# Substitutions in a minibinder against a Bacillaceae HNH endonuclease

The target is a NUMOD4 motif-containing HNH endonuclease from Bacillaceae, possibly a single domain of it.

Target sequence: MEEVWRDIEYYVDLYQVSNLGNVKSLKKQVPVSINGRLRTYPERMLAQEWIKGYKRVNLYKNGKLKKNLVHRLVAKAFVDGCEKDLHVNHINGIPHDNRASNLEWVTIKQNAIHKTTILNKKPRGIYKTEGKWRSEIVFNQKKFGLGTYESKADAYKAYYEKHMSLRGVEPWNLNEFPTH

Starting minibinder, 74 residues: QEEAIEALLAALEELEEPLDPDEFAFLSFYLIAKARGEESDDDEDAEPFTPEILAEFKSDIPPDIMQQAVEIIQ

Predicted structure:
Amino acid sequence: MEEVWRDIEYYVDLYQVSNLGNVKSLKKQVPVSINGRLRTYPERMLAQEWIKGYKRVNLYKNGKLKKNLVHRLVAKAFVDGCEKDLHVNHINGIPHDNRASNLEWVTIKQNAIHKTTILNKKPRGIYKTEGKWRSEIVFNQKKFGLGTYESKADAYKAYYEKHMSLRGVEPWNLNEFPTH
Amino acid sequence: QEEAIEALLAALEELEEPLDPDEFAFLSFYLIAKARGEESDDDEDAEPFTPEILAEFKSDIPPDIMQQAVEIIQ
Repeated sequence: MEEVWRDIEYYVDLYQVSNLGNVKSLKKQVPVSINGRLRTYPERMLAQEWIKGYKRVNLYKNGKLKKNLVHRLVAKAFVDGCEKDLHVNHINGIPHDNRASNLEWVTIKQNAIHKTTILNKKPRGIYKTEGKWRSEIVFNQKKFGLGTYESKADAYKAYYEKHMSLRGVEPWNLNEFPTH
Repeated sequence: QEEAIEALLAALEELEEPLDPDEFAFLSFYLIAKARGEESDDDEDAEPFTPEILAEFKSDIPPDIMQQAVEIIQ
């Protein structure tokens, strides 16, 4: 995936965020004296803080500091469907994986359901049906039936491959749901 | 007030371990706005600048310079 940078709303000309979850401070001129003398700072990548498994950055504007969760910056810049009261969900369940392809806008209810599915170790889209395993995926409000398989592993593999084809990101933590 | 602000800015520039550029920019714009009487309290979403914010900086500010900054901010 090629890295793409976009302005952060409210911080145009100050900061940008990438589709890979990086944040940079743009080149800026900073006054170093009341007489108006300026010093130029080059653009630079911002270090990100850990906060309860998530990533956070400090953004500064007009003498004010605001602490921003990186996943929200990425989602607002790159992920369609931003609406009032929506939350950002990490599709693969890894809260510091802030690639835009791993983020989606969800309601509080949808977010809670996804977290419960991960905690119960029941991957989305895989169903046991009369001794076999059915695989299906919903993408852009369309349902794709991926087949019914004799083994759970084959159903997982089918889901994984289609999800990678549609989104370019793994559907879950592979350490918890291996496809082999 | 202006003299104290100018002295603080000069001291910050001369540090052997410079401040993080965003932290310095933040402090510099605040101090210069203060020197010019341009402060505003009417931004409801912004946190007011307090000495406690300096304690949250990643940069290590020497105690004597920290005291200068605190005296100007209050």

The site spans strands and loops. The target offers a largely nonpolar stretch from Val30 to Ile34, basic and aromatic side chains including Tyr15, Lys28, Arg37, Tyr41 and Arg44, and a lysine-rich segment from Tyr60 to Lys67.

All structures and binding changes here are computed predictions, not measurements. Each step modifies the current lead, the best design so far, beginning with the starting sequence. Substituted residues always belong to the binder.

## Step 1: positions 10 and 46

Note on aspartate in place of Ala10 and glycine in place of Ala46: predicted binding stays about level. Asp10 only grazes target Arg37. In the binder's loop, Ala46 rests against target Lys64, whereas glycine merely brushes that lysine and its neighbours. Neither substitution is kept.

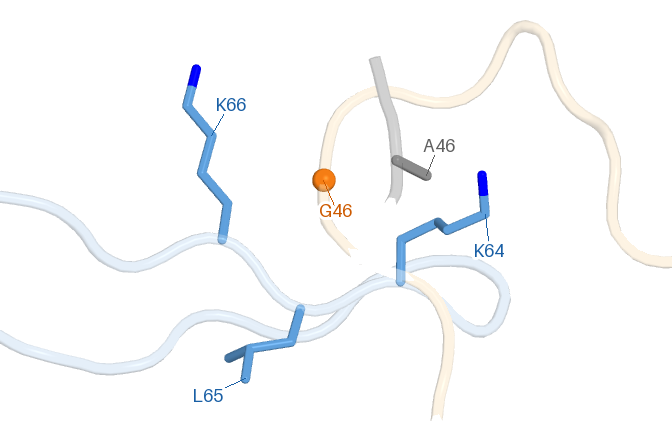
Glycine in place of Ala46 beside target Lys64, Leu65 and Lys66, with the old side chain gray, the new orange and target residues blue. Each close-up shows one of several predicted models, with close polar atoms joined by dashes; the text counts only contacts that most of the models share.

## Step 2: positions 9, 21 and 48

If alanine is introduced in place of Leu9, serine in place of Pro21 and isoleucine in place of Pro48, the predicted verdict is severe impairment. In the lead, Leu9 lies against target Val32 and Ser33, and Pro21 against target Tyr41 and Arg44, while Pro48 has no stable partner. The variant cannot be placed reliably, perhaps because both contacts lose nonpolar surface.

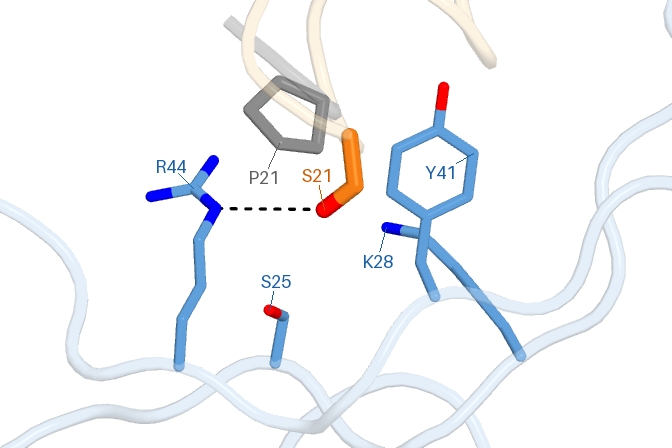
Serine in place of Pro21, with target Ser25, Lys28, Tyr41 and Arg44.

## Step 3: positions 2 and 22

As for alanine in place of Glu2 and glutamate in place of Asp22, the design is predicted to bind about as well as before. Ala2 loses most of the contact with target Ile34. Glu22 preserves the hydrogen bonds to target Tyr15 and Ser25 and the salt bridge to target Lys28, trading the bridge to target Arg44 for contact with its neighbour Leu46. A longer acid seems tolerable here, but the lead is unchanged.

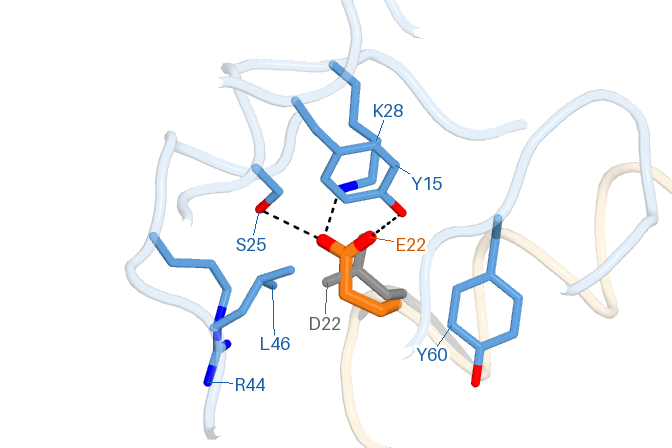
Glutamate in place of Asp22 among target Tyr15, Ser25, Lys28, Arg44, Leu46 and Tyr60.

## Step 4: positions 28 and 29

Once valine stands in place of Ser28 and serine in place of Phe29, binding is expected to fall far below the current lead. Ser28 hydrogen-bonds to the backbone of target Pro31, and Phe29 covers target Val30 and Pro31. No dependable bound arrangement emerges after the change. Losing the ring could be responsible, as could putting a beta-branched residue in helix 2.

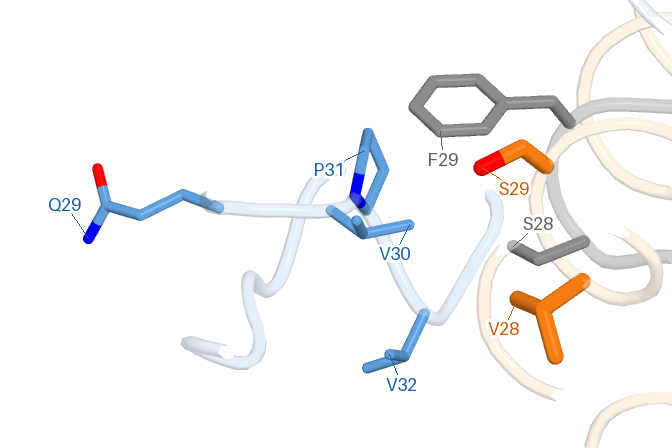
Valine in place of Ser28 and serine in place of Phe29, along target Gln29 to Val32.

## Step 5: positions 6 and 21

The sequence containing histidine in place of Glu6 and aspartate in place of Pro21 is predicted to bind far more loosely. Glu6 hydrogen-bonds to target Ser33 and the backbone of target Ile34. Histidine may not reproduce that geometry, and aspartate may suit target Tyr41 less well than a proline ring, but the new contacts are unresolved.

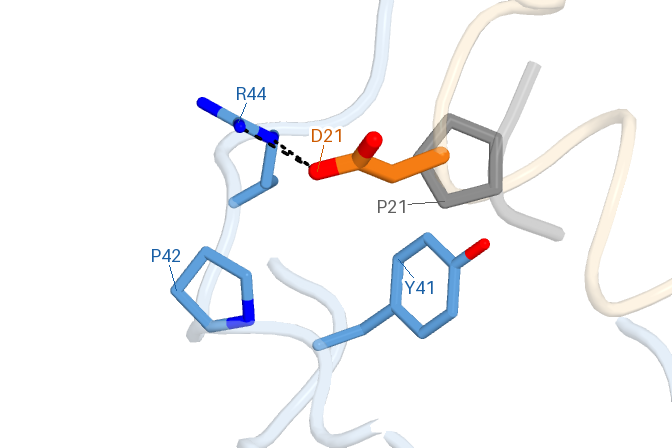
Aspartate in place of Pro21, near target Tyr41, Pro42 and Arg44.

## Step 6: positions 26 and 35

Note on glutamate in place of Phe26 and proline in place of Ala35: modelled binding drops sharply. Phe26 nestles against target Tyr60, Gly63, Lys64 and Leu65, and Ala35 meets target Ile34. The variant has no convincing placement. Burying a charge and interrupting helix 2 with proline are both plausible causes.

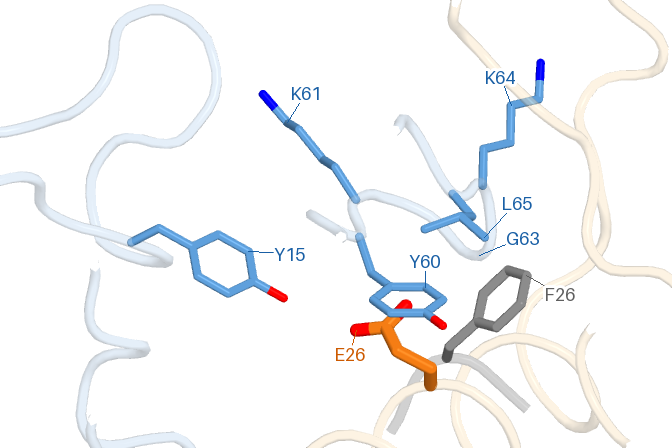
Glutamate in place of Phe26, with target Tyr60, Gly63, Lys64 and Leu65.

## Step 7: positions 22 and 23

If methionine goes in place of Asp22 and tryptophan in place of Glu23, the prediction is a large impairment. Methionine cannot supply the aspartate's salt bridges to target Lys28 and Arg44, and tryptophan adds bulk where Glu23 only skims target Tyr60. With no trustworthy complex to inspect, the lost carboxylate is a likely but unproven cause.

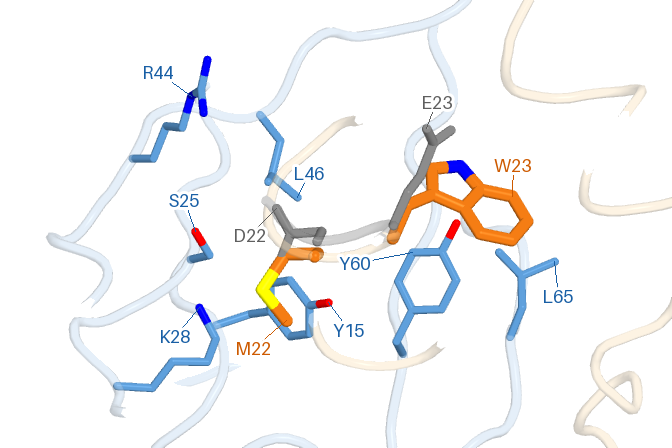
Methionine in place of Asp22 and tryptophan in place of Glu23, near target Tyr15, Lys28, Arg44 and Tyr60.

## Step 8: positions 13, 20 and 28

As for arginine in place of Glu13, alanine in place of Asp20 and aspartate in place of Ser28, predicted binding ends up far worse. In the lead, Glu13 pairs with target Arg37 and Asp20 with target Arg44. The variant's position is uncertain, but removing these acids and adding a positive charge probably suits the arginines poorly.

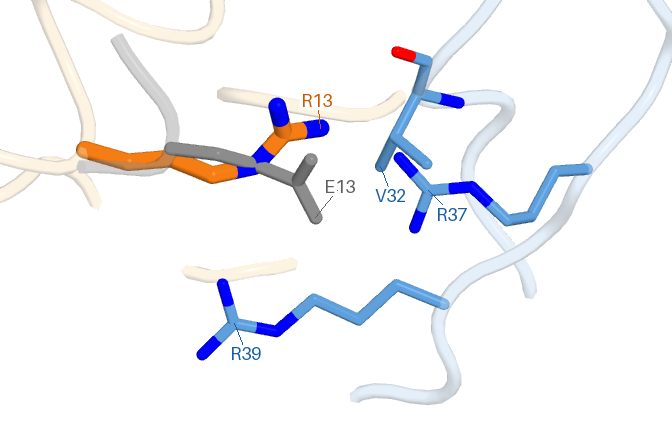
Arginine in place of Glu13, laid onto the earlier design's pose beside target Val32, Arg37 and Arg39.

## Step 9: positions 6 and 13

With leucine in place of Glu6 and asparagine in place of Glu13, binding is expected to decrease relative to the current lead, still the starting design. Leucine's side chain cannot hydrogen-bond to target Ser33, and neutral asparagine cannot form a salt bridge with target Arg37. Either loss may matter, though the bound geometry remains unsettled.

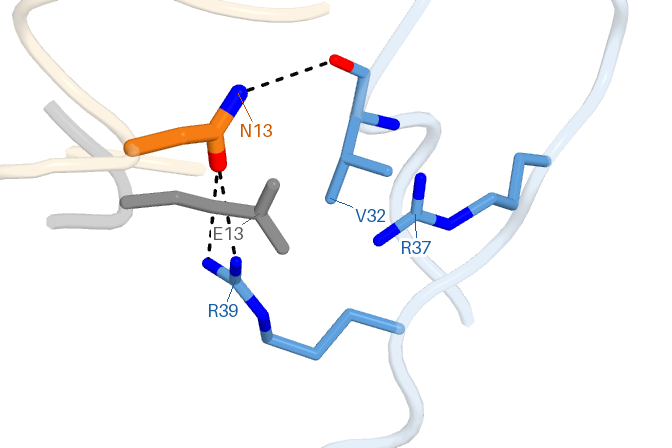
Asparagine in place of Glu13, with target Val32, Arg37 and Arg39.

## Step 10: positions 33 and 46

The sequence containing glutamine in place of Ala33 and glycine in place of Ala46 is predicted to bind more tightly, and becomes the current lead. Position 33 has no lasting target contact before or after, and Gly46 again loosens contact with target Lys64. Elsewhere, binder Phe29 leaves target Pro31 for Asn62 and Gly63, and binder Glu6 gains packing against target Ile34. Gly46 brings no evident gain in step 1, so the contacts leave the credit unclear.

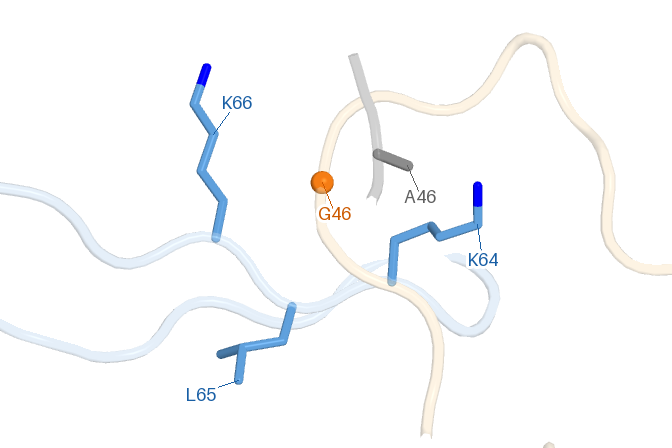
Glycine in place of Ala46, alongside target Lys64, Leu65 and Lys66.

## Step 11: positions 9 and 21

Note on aspartate in place of Leu9 and isoleucine in place of Pro21: computed binding goes down steeply. Aspartate would put charge beside nonpolar target Val32, and isoleucine may not fit against target Tyr41 as proline does. As in step 2, changing these positions together leaves no reliable complex.

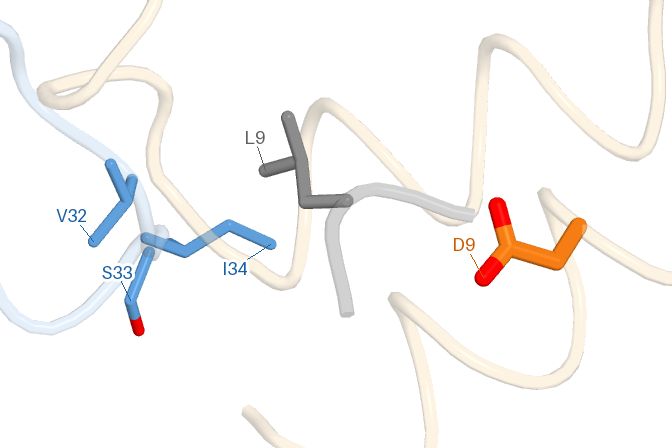
Aspartate in place of Leu9, laid onto the earlier design's pose near target Val32, Ser33 and Ile34.

## Step 12: positions 11 and 14

If serine is introduced in place of Ala11 and asparagine in place of Glu14, the predicted verdict is improvement, and both are carried forward. Neither position holds a contact with the target in either form. Nearby, binder Glu13 gains packing and a backbone hydrogen bond with target Arg39, suggesting an indirect effect through helix 1.

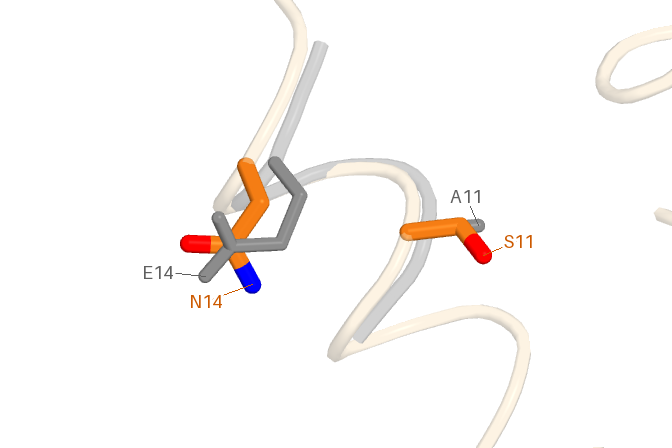
Serine in place of Ala11 and asparagine in place of Glu14, with no target residue close enough to draw.

## Step 13: positions 13 and 29

As for alanine in place of Glu13 and glycine in place of Phe29, the design is modelled to bind far worse. Ala13 keeps the backbone hydrogen bond but loses the salt bridges to target Arg37 and Arg39. Gly29 gives up contact with target Asn62 and Gly63, and may loosen helix 2, where binder Phe26, Ile32 and Arg36 also lose interactions.

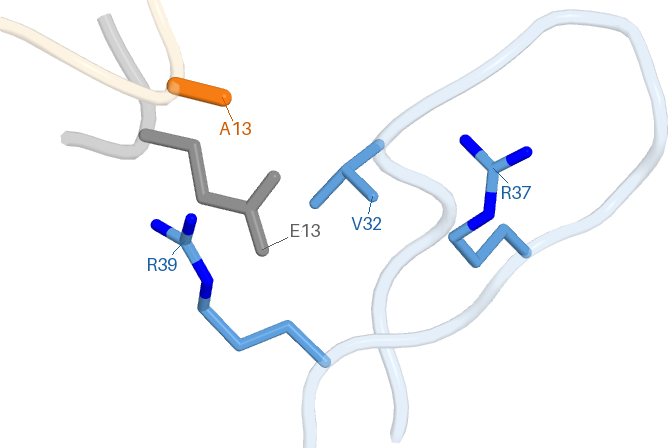
Alanine in place of Glu13, beside target Val32, Arg37 and Arg39.

## Step 14: positions 2, 35 and 53

Once aspartate stands in place of Glu2, glycine in place of Ala35 and asparagine in place of Ile53, binding is expected to decrease greatly. Glu2 and Ala35 both meet target Ile34, while Ile53 lightly touches target Leu65. The variant cannot be positioned with confidence. Glycine and asparagine tend to weaken helices, so the fold itself may suffer.

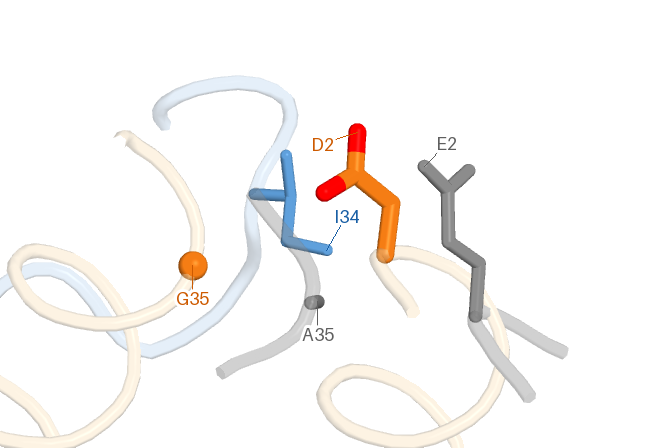
Aspartate in place of Glu2 and glycine in place of Ala35, with target Ile34.

## Step 15: positions 2 and 47

The sequence containing phenylalanine in place of Glu2 and methionine in place of Glu47 is predicted to bind much more loosely. Phe2 still meets target Ile34. Glu47, however, shares a backbone-to-backbone hydrogen bond with target Leu65, whereas Met47 only grazes target Lys64, which suggests a shifted loop. Binder Phe26 also loses contact with target Leu65.

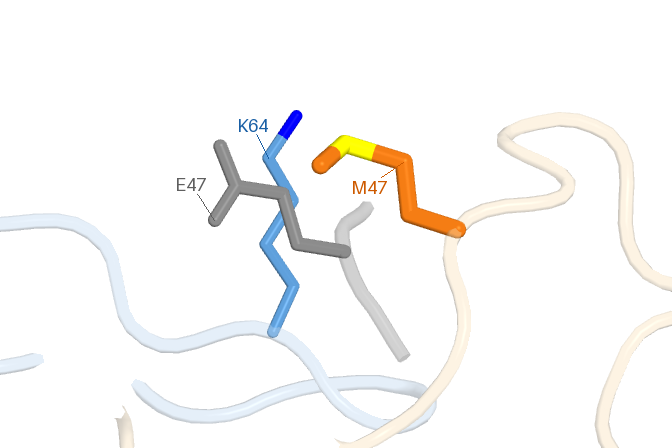
Methionine in place of Glu47 near target Lys64, with the old binder laid onto the new pose.

## Step 16: positions 13, 22 and 25

Note on tryptophan in place of Glu13, glutamate in place of Asp22 and leucine in place of Ala25: predicted binding falls heavily. The new contacts cannot be assigned. Since Glu22 is tolerated in step 3, suspicion falls on tryptophan removing the salt bridges to target Arg37 and Arg39, or leucine crowding the spot where Ala25 meets target Val30.

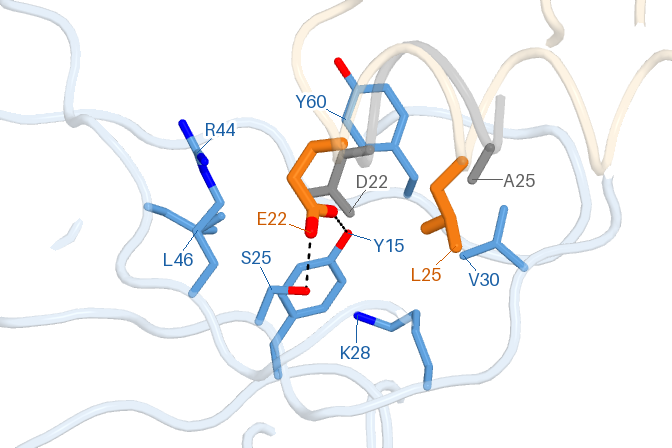
Glutamate in place of Asp22 and leucine in place of Ala25, near target Tyr15, Lys28, Val30 and Arg44.

## Step 17: positions 6 and 26

If methionine goes in place of Glu6 and leucine in place of Phe26, the expected result is severe impairment. Met6 still touches target Ile34 but loses the hydrogen bonds to that loop, and binder Ile5 and Leu9 lose their packing there. Leu26 retains target Tyr60, Gly63 and Lys64 but no longer reaches target Leu65. Either change could explain the decline.

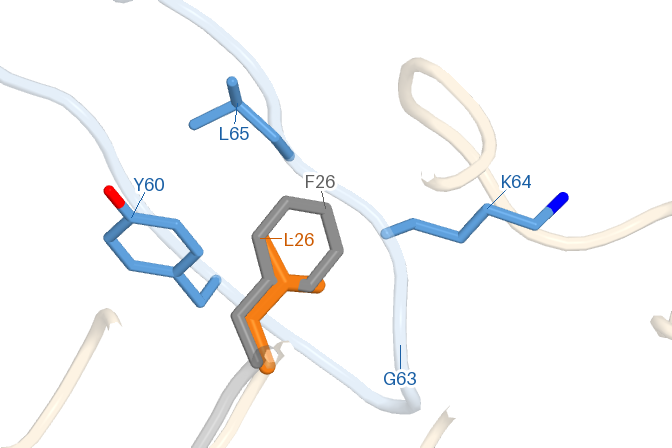
Leucine in place of Phe26, with target Tyr60, Gly63, Lys64 and Leu65.

## Step 18: positions 28, 40 and 49

As for alanine in place of Ser28, proline in place of Ser40 and leucine in place of Phe49, the design is predicted to bind better, and becomes the current lead. Ala28 forfeits the hydrogen bond to target Pro31, Pro40 loses a faint contact with target Lys64, and position 49 still just brushes target Gly63. These contacts do not explain the gain. Alanine might steady helix 2, and proline might stiffen the loop.

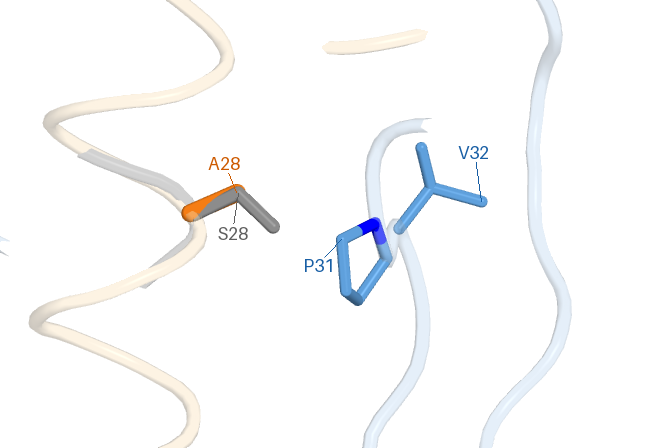
Alanine in place of Ser28, beside target Pro31 and Val32.

## The resulting design

The best design is that of step 18, which also carries the substitutions from steps 10 and 12. It is predicted to bind far better than the start, and its interface is modelled with confidence.

Final sequence: QEEAIEALLASLENLEEPLDPDEFAFLAFYLIQKARGEEPDDDEDGEPLTPEILAEFKSDIPPDIMQQAVEIIQ

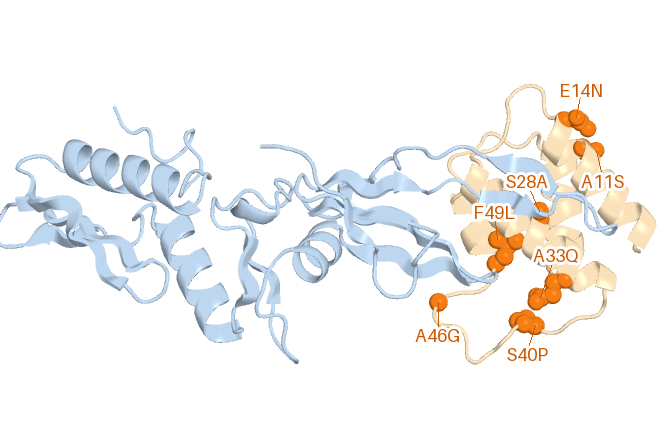
The whole final complex, target pale blue and binder pale orange, with side chains that differ from the start as orange spheres.

## What this target wants from a binder

Every step changes several residues, so preferences at single positions are inferences.

The predictions favor acids facing the target's basic residues: binder Glu13 at target Arg37 and Arg39, binder Asp20 at target Arg44, and aspartate or glutamate at binder position 22 by target Lys28 and Tyr15. They also favor binder Glu6 for hydrogen bonding to the target's Ser33 and Ile34.

For packing, they favor binder Phe26 and Phe29 against the target's Tyr60 to Leu65 segment, binder Leu9 by target Ser33, and binder Pro21 against target Tyr41. Small, helix-friendly alanine suits binder positions 25, 28 and 35. The binder's loop is best left able to pair its Glu47 backbone with target Leu65.

The predictions disfavor removing the interface acids, putting charge at packing positions, shrinking the helix 2 phenylalanines at 26 and 29, and adding glycine or proline within that helix. The predicted gains all come from substitutions at the edge of the interface or away from it, with the main contacting side chains left in place.